Client: A lysine stands out at this site, surrounded by charged antibody side chains. It belongs to our target, a PqqD family protein from Thiotrichaceae.

Target sequence: MVKPTTRSPLKKEDIVLRDIGDETVLYNPQTKAIHVLNKTSSMVWESCDGKHSLEMIEKKIRDKFEVSSAQDVKEDIIESLNKFSELGLINQ

Starting antibody Fv: VH: QVQLVQSGAEVKETGESLNISCKVSGNFSSYNIPSWVRQMPGNGLEWMGRIISNLDLLNYRPSFQGHVTISADKSTSTAYLQWRSLKASDTAMYYCAREDSIELSPGWFLFFPAIWGQGTMVTVSS VL: EIVMTQSPLTLPVTPGAPASISCRSSQSFLILFGYSLLDWYLQKPGQSPQLLIYLASNRASGVPDRFSGSGSGTDFTLKISRVEAEDVGVYYCMQDLYNADFGQGTRLEIK

The predicted pose of the binder on its target:
Amino acid sequence: MVKPTTRSPLKKEDIVLRDIGDETVLYNPQTKAIHVLNKTSSMVWESCDGKHSLEMIEKKIRDKFEVSSAQDVKEDIIESLNKFSELGLINQ
Amino acid sequence: QVQLVQSGAEVKETGESLNISCKVSGNFSSYNIPSWVRQMPGNGLEWMGRIISNLDLLNYRPSFQGHVTISADKSTSTAYLQWRSLKASDTAMYYCAREDSIELSPGWFLFFPAIWGQGTMVTVSS
Amino acid sequence: EIVMTQSPLTLPVTPGAPASISCRSSQSFLILFGYSLLDWYLQKPGQSPQLLIYLASNRASGVPDRFSGSGSGTDFTLKISRVEAEDVGVYYCMQDLYNADFGQGTRLEIK
Repeated sequence: MVKPTTRSPLKKEDIVLRDIGDETVLYNPQTKAIHVLNKTSSMVWESCDGKHSLEMIEKKIRDKFEVSSAQDVKEDIIESLNKFSELGLINQ
Repeated sequence: QVQLVQSGAEVKETGESLNISCKVSGNFSSYNIPSWVRQMPGNGLEWMGRIISNLDLLNYRPSFQGHVTISADKSTSTAYLQWRSLKASDTAMYYCAREDSIELSPGWFLFFPAIWGQGTMVTVSS
Repeated sequence: EIVMTQSPLTLPVTPGAPASISCRSSQSFLILFGYSLLDWYLQKPGQSPQLLIYLASNRASGVPDRFSGSGSGTDFTLKISRVEAEDVGVYYCMQDLYNADFGQGTRLEIK
């Protein structure tokens, strides 16, 4: 049972982001877990500042990669946000 | 076969510095997360802190922060526990432990202290 | 800091009998999907601690199947179905989150 992301997703305060070689990882000290991100989920994560709506995140990704297919990008963003919510990485 | 080999027993005086080591021997995983655990004479186990070497992240139990320094040298696969100024209450057995990992789902890793060193006895006289 | 309370503190057991050790936390430390970062260790006389159980119920490699762990939230149990002489030592539970906390230990003795 996944609630829709609120208007503007916000990272939990103590999640640590690190780049290790070609990988981007999040460390969650509250769960002692490492989460490995792909390029799309990394950009989504950087936009979880409480100031970007889903539409704003989508525009940001489209501008960066010059992507014209609307449905695939939006679905990828929703999947990333759902994953972050399920993993307790963003505020509800 | 992975083993953790710690440096030998130490007899020191109050106010002296000390550096004890814990070396991984054998093949080890991509993540190296040494932890240090103290056991005072006749007492139980007390977690002191860990370093996540790949991420350069340190966690200390607050009571030890500022009193000890945890570090690691990736090139020699060695973790360190250091005091600048020993106290008599530092008399204890010190264990290092290496965390292993499990991938619960793609990209999601948890860690747990799986392999322990033999311990380093530190005796501090006043 | 989470206080981990073990009971009993001393557990005399007849060889071949079952044993049960309780570990309770001062607060829940559940993470996602119902996991608890709760480990069990055995420290045999004169030895380093050795891991028995991780994630509340998973046996570590090489640990006999007579050892089992259960529980979630705040209430955890380690069971030994048939105690053997080699099981003598001090058993510790530990919550394994960002400031790991050990229980005070349970000394298992053969009577």

Consultant: That is K32, which forms salt bridges with heavy E99 and light D96, while heavy CDR3 pairs backbones with target I34 and V36. Structures and outcomes alike come from a prediction model's assessment of the interface, with nothing measured in a lab. Numbering is sequential along each chain, and residues not marked heavy or light are the target's.

Client: What happens in the first trial, heavy F111L in CDR3 with light I31L in CDR1?

Consultant: The pair is predicted to impair binding severely. Heavy F111 covers I34 and makes a backbone hydrogen bond to K32, while light I31 rests against T31. The variant cannot be placed reliably, so either the lost ring or the shifted branching could matter.

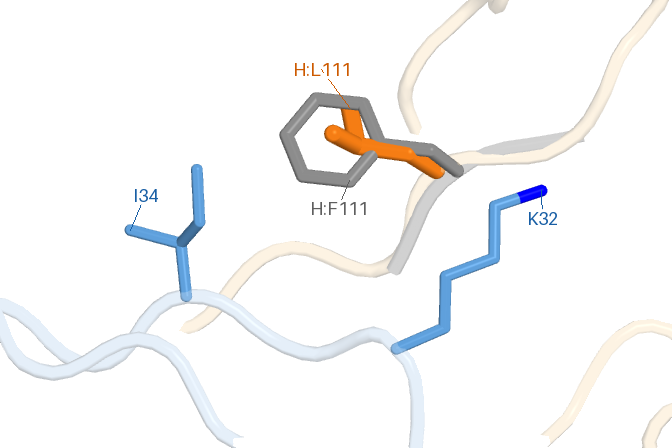
Heavy F111L, laid onto the earlier pose by target K32 and I34, with the old side chain gray, the new orange and the target blue. Here and below, any dashes link polar atoms that lie close in one sampled model; a bond that most other predictions lack is treated as absent in the text.

Client: And light Y98E, in CDR3?

Consultant: This is expected to be a much stronger binder, and becomes the incumbent. The tyrosine lies against P29 and Q30; glutamate only grazes P29, while light D96 trades side-chain contact with K32 for a backbone hydrogen bond. A smaller, polar residue may let the loop settle better.

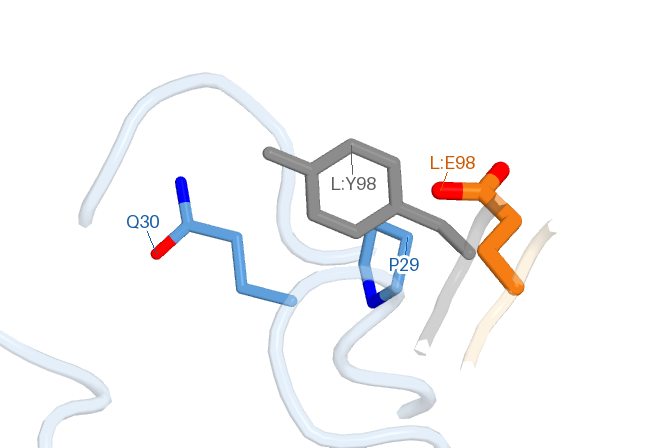
Light Y98E with target P29 and Q30.

Client: What about heavy I52V and L55Y, both in CDR2?

Consultant: That variant is far less likely to bind, by the model. Heavy I52 touches Y27, and heavy L55 nestles among R18, I20, Y27 and I34. No dependable structure emerges; valine may reach too little, or tyrosine may crowd the patch.

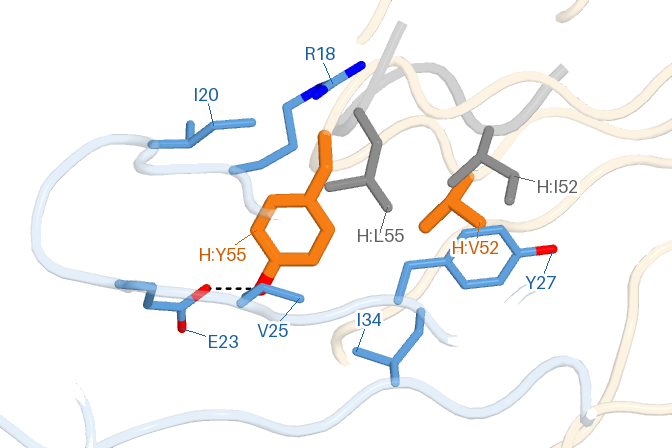
Heavy L55Y and I52V with target R18, I20, Y27 and I34.

Client: How does heavy R50Y in CDR2 fare with heavy F112K in CDR3?

Consultant: A much weaker binder is expected. Heavy R50 lies against K32 despite their like charges, and heavy F112 skims it. The new arrangement is uncertain, but the pair removes one positive charge near K32 only to introduce another.

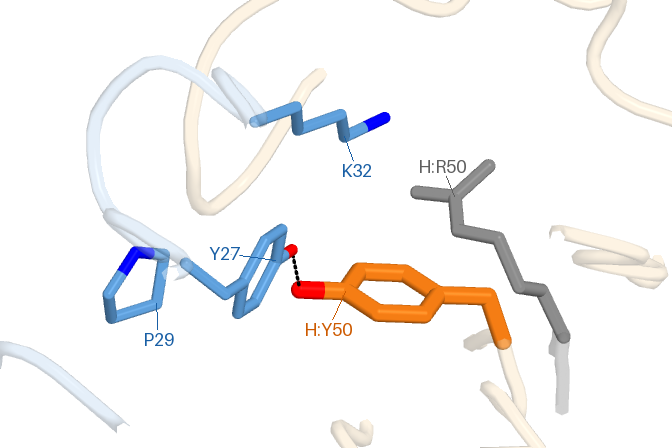
Heavy R50Y with target Y27, P29 and K32.

Client: Suppose heavy CDR3 takes G107P and F109I.

Consultant: The model predicts badly impaired binding. Heavy G107's backbone bond to V36 disappears, plausibly because proline restricts the backbone and has no amide hydrogen. Heavy I109 keeps the backbone bond to I34, but leans on that residue instead of V36.

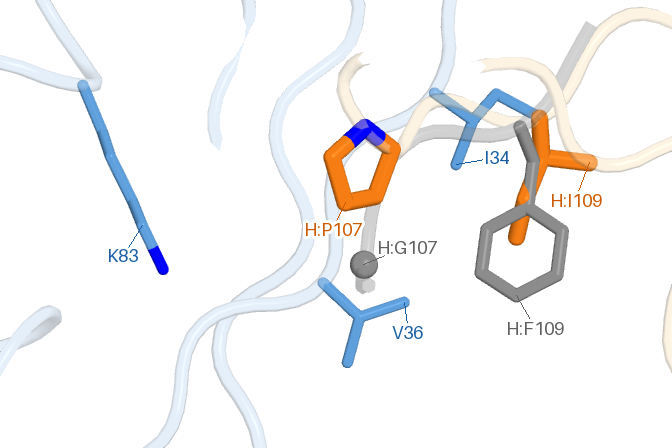
Heavy F109I and G107P with target I34, V36 and K83.

Client: What does light F33Y do in CDR1?

Consultant: Predicted binding is essentially unchanged, so the incumbent stays. Phenylalanine rests against the helix residue E86, and tyrosine hydrogen-bonds to it instead. That bond may merely repay the cost of shedding water.

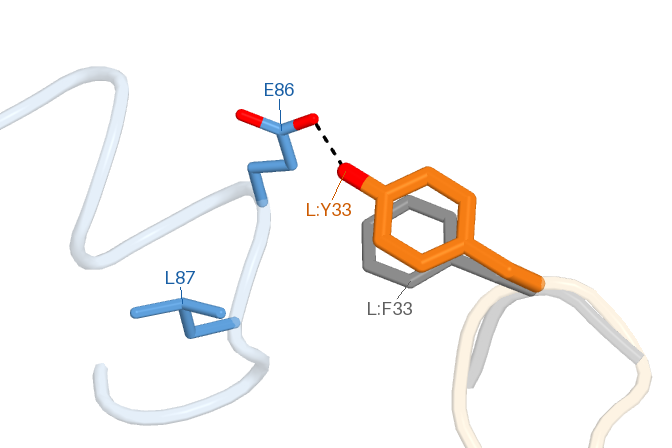
Light F33Y with target E86 and L87.

Client: And light F33L with L37M, in the same loop?

Consultant: Together they are predicted to impair binding. Close contacts with E86 and K32, respectively, become glancing ones, and light D96 loses its backbone bond to K32. A looser fit is a reasonable explanation.

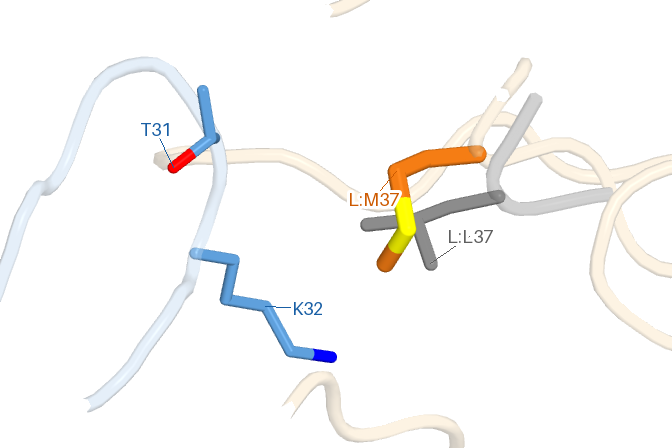
Light L37M with target T31 and K32.

Client: What comes of heavy N54Q in CDR2?

Consultant: It is less likely to bind, by the model. Both amides only brush I20, so local contacts do not explain the drop, although light D96 again loses its backbone bond to K32.

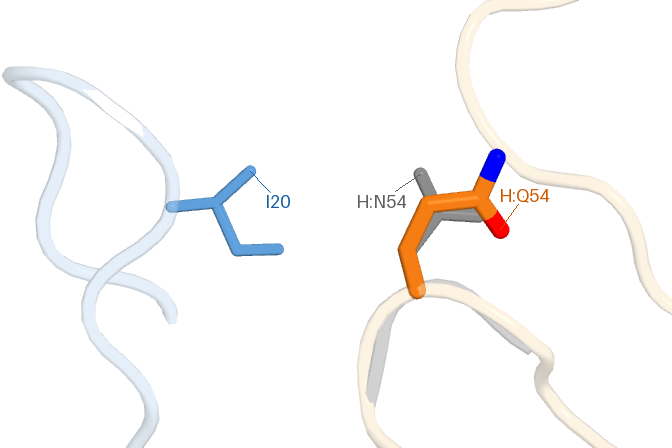
Heavy N54Q with target I20.

Client: How about heavy L110M and F112Y in CDR3?

Consultant: Expect a weaker binder. Methionine meets A33 as leucine does, and either ring only skims K32. The contacts offer no explanation.

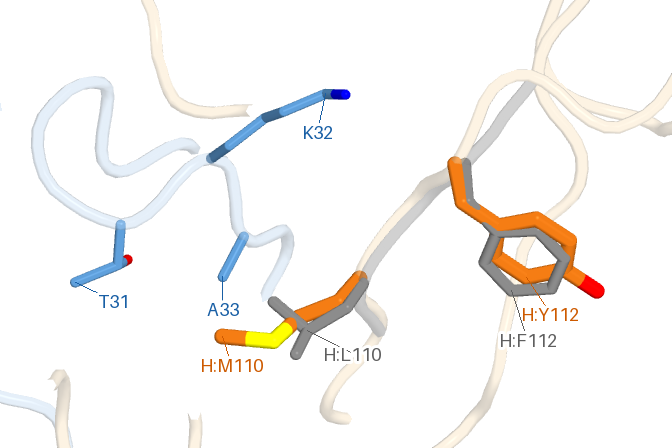
Heavy L110M and F112Y with target T31, K32 and A33.

Client: Next is heavy L57I in CDR2 with heavy G107V in CDR3.

Consultant: These substitutions are predicted to impair binding sharply. Heavy I57 preserves the contacts with V16 and Y27, but heavy V107 exchanges the backbone pairing with V36 for a bond to H35. Both glycine replacements lose that pairing, suggesting it needs glycine's flexibility, though neither comes alone.

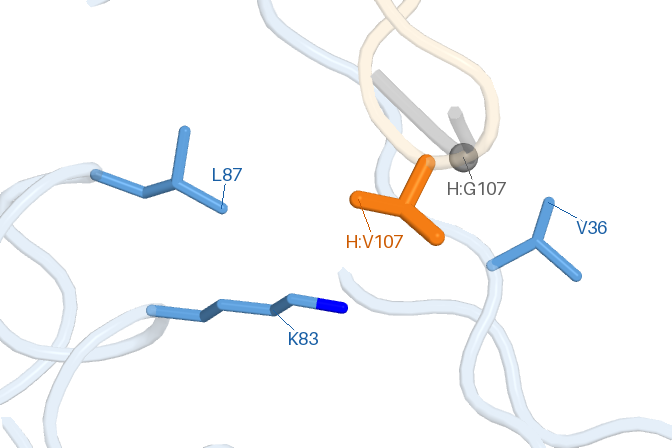
Heavy G107V with target V36, K83 and L87.

Client: And heavy I52W in CDR2 with heavy F109Y in CDR3?

Consultant: The pair is predicted to improve binding and joins light E98 in the new incumbent. Where isoleucine reaches only Y27, the broad tryptophan ring spans Y27, K32 and I34. Heavy Y109 keeps the bond to I34 and the contact with V36, while heavy F111 loses its bond to K32. Wider coverage may explain the gain, but neither substitution is isolated.

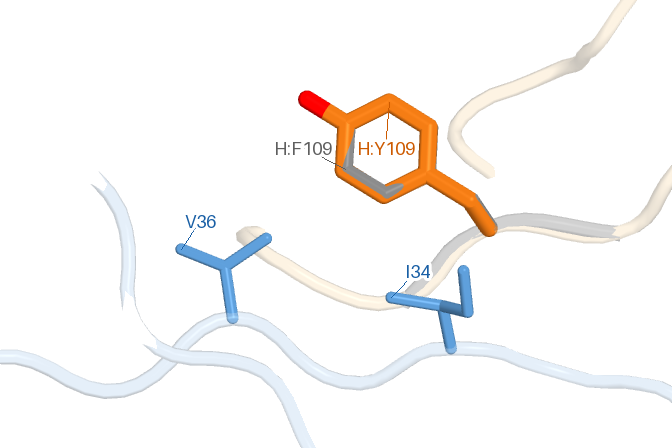
Heavy F109Y with target I34 and V36.

Client: What about heavy S30W and light I31H, one in each CDR1?

Consultant: By the model, this is much less likely to bind. Serine grazes I20, whereas tryptophan covers I20, V25, I34 and V36, apparently displacing heavy Y31 from I20 and I34. Light H31 and light L32 also lose hold of T31, so the added contact comes with losses on both chains.

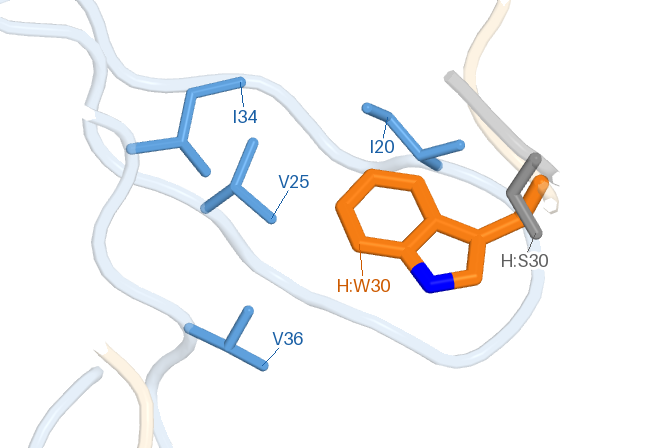
Heavy S30W with target I20, V25, I34 and V36.

Client: Take heavy W52I in CDR2 with light L32F in CDR1.

Consultant: The result is expected to be a far weaker binder. Heavy I52 keeps Y27 but gives up K32 and I34, consistent with tryptophan's reach being useful. Light F32 keeps L87 but loses T31, and light F33 leaves L87. This trial cannot apportion the loss.

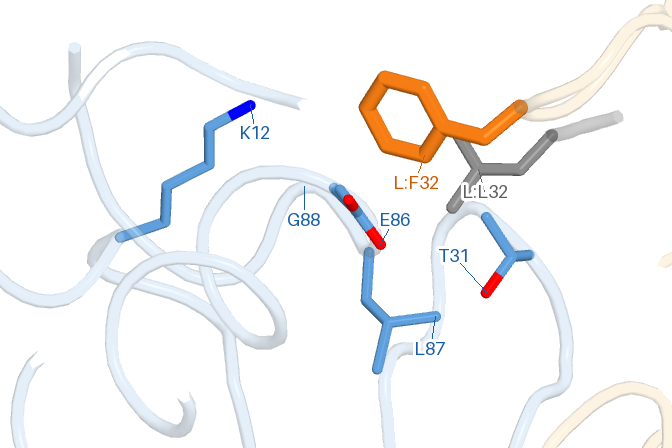
Light L32F with target T31, E86 and L87.

Client: How do heavy L55Y in CDR2 and heavy Y109W in CDR3 fare?

Consultant: Binding is predicted to suffer greatly. Larger rings replace residues fitted against R18, I20 and Y27, and against V36, leaving no trustworthy structure. Both trials containing heavy Y55 go this way, hinting at limited room there.

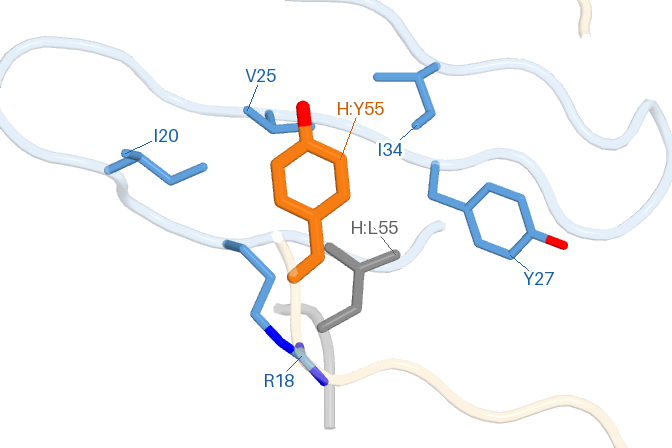
Heavy L55Y with target R18, I20, Y27 and I34.

Client: And light L32M in CDR1 with light D96Y in CDR3?

Consultant: The variant is far less likely to bind, by the model. Light L32 touches T31 and L87, and light D96 holds K32 by a salt bridge and a backbone bond. The complex is too uncertain to inspect, but tyrosine cannot supply that negative charge.

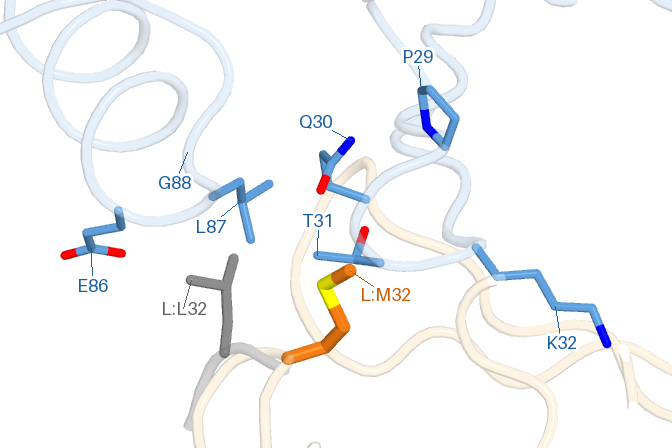
Light L32M, laid onto the earlier pose, with target T31, K32 and L87.

Client: What of heavy W52Y and L55R in CDR2?

Consultant: A far weaker binder is expected, with no reliable placement. Tyrosine offers less surface than tryptophan to Y27, K32 and I34, and arginine would bring a positive charge beside R18. Either could contribute.

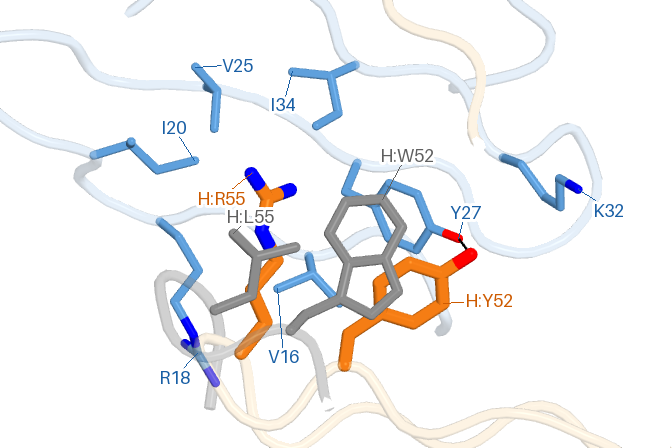
Heavy L55R and W52Y with target R18, I20, Y27 and K32.

Client: Now heavy W108T in CDR3 with light L32F in CDR1?

Consultant: This is expected to be a stronger binder, and both substitutions enter the incumbent. Tryptophan covers A33, H35 and L87; threonine stays against H35 and hydrogen-bonds to it. Light F32 adds A33 and H35 to leucine's T31 and L87, and heavy F111 regains its bond to K32. The phenylalanine seems to fill space the tryptophan vacates, which may help explain why it fares differently in its earlier pairing.

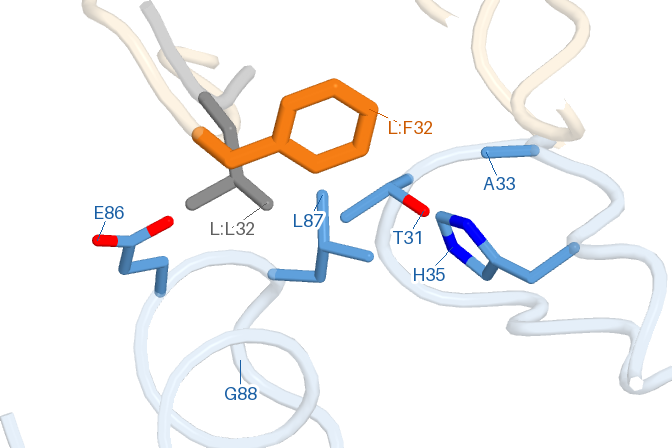
Light L32F with target T31, A33, H35 and L87.

Client: And heavy L55I in CDR2?

Consultant: The model predicts about the same binding, so leucine stays. Isoleucine retains the backbone bond to R18 and the contacts with R18, I20 and Y27, suggesting that either compact aliphatic shape fits.

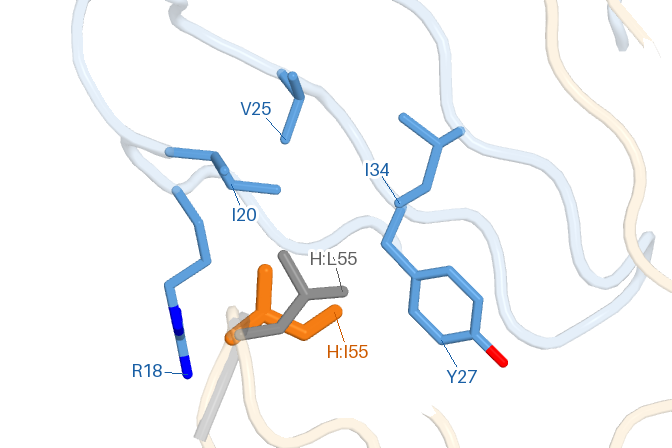
Heavy L55I with target R18, I20, Y27 and I34.

Client: Which design is best overall?

Consultant: The incumbent, carrying heavy I52W, W108T and F109Y with light L32F and Y98E. It has a confidently modelled interface and is expected to be a much stronger binder than the start.

Final sequence: VH: QVQLVQSGAEVKETGESLNISCKVSGNFSSYNIPSWVRQMPGNGLEWMGRIWSNLDLLNYRPSFQGHVTISADKSTSTAYLQWRSLKASDTAMYYCAREDSIELSPGTYLFFPAIWGQGTMVTVSS VL: EIVMTQSPLTLPVTPGAPASISCRSSQSFLIFFGYSLLDWYLQKPGQSPQLLIYLASNRASGVPDRFSGSGSGTDFTLKISRVEAEDVGVYYCMQDLENADFGQGTRLEIK

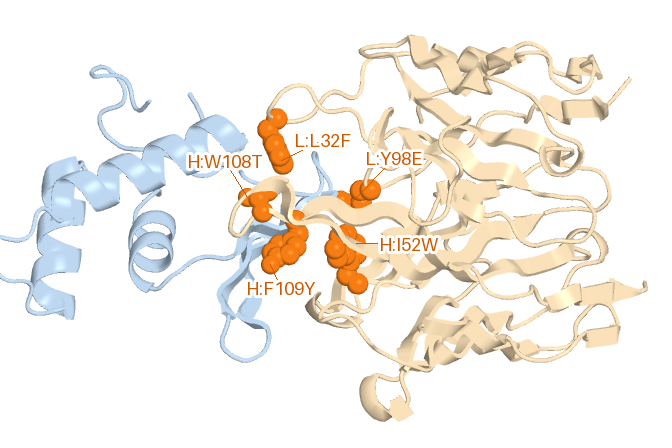
The whole final complex, target pale blue and binder pale orange, with side chains that differ from the start as orange spheres.

Client: So what does this target want from a binder?

Consultant: The predictions favor acidic partners for K32, at heavy E99 and light D96, and backbone pairing with V36 and I34 through heavy G107 and Y109. The face around I20, Y27 and I34 suits a broad ring at heavy 52, leucine or isoleucine at heavy 55, and aromatics at heavy 31 and 111. Near H35 and L87, they favor a small polar heavy 108 together with an aromatic light 32. Light 98 does better as glutamate, which in the final model hydrogen-bonds to Y27.

The warnings come mostly from paired substitutions, so they are tentative. Avoid replacing heavy G107, putting bulk or positive charge at heavy 55, removing an acid beside K32, or adding a large ring that displaces an existing contact.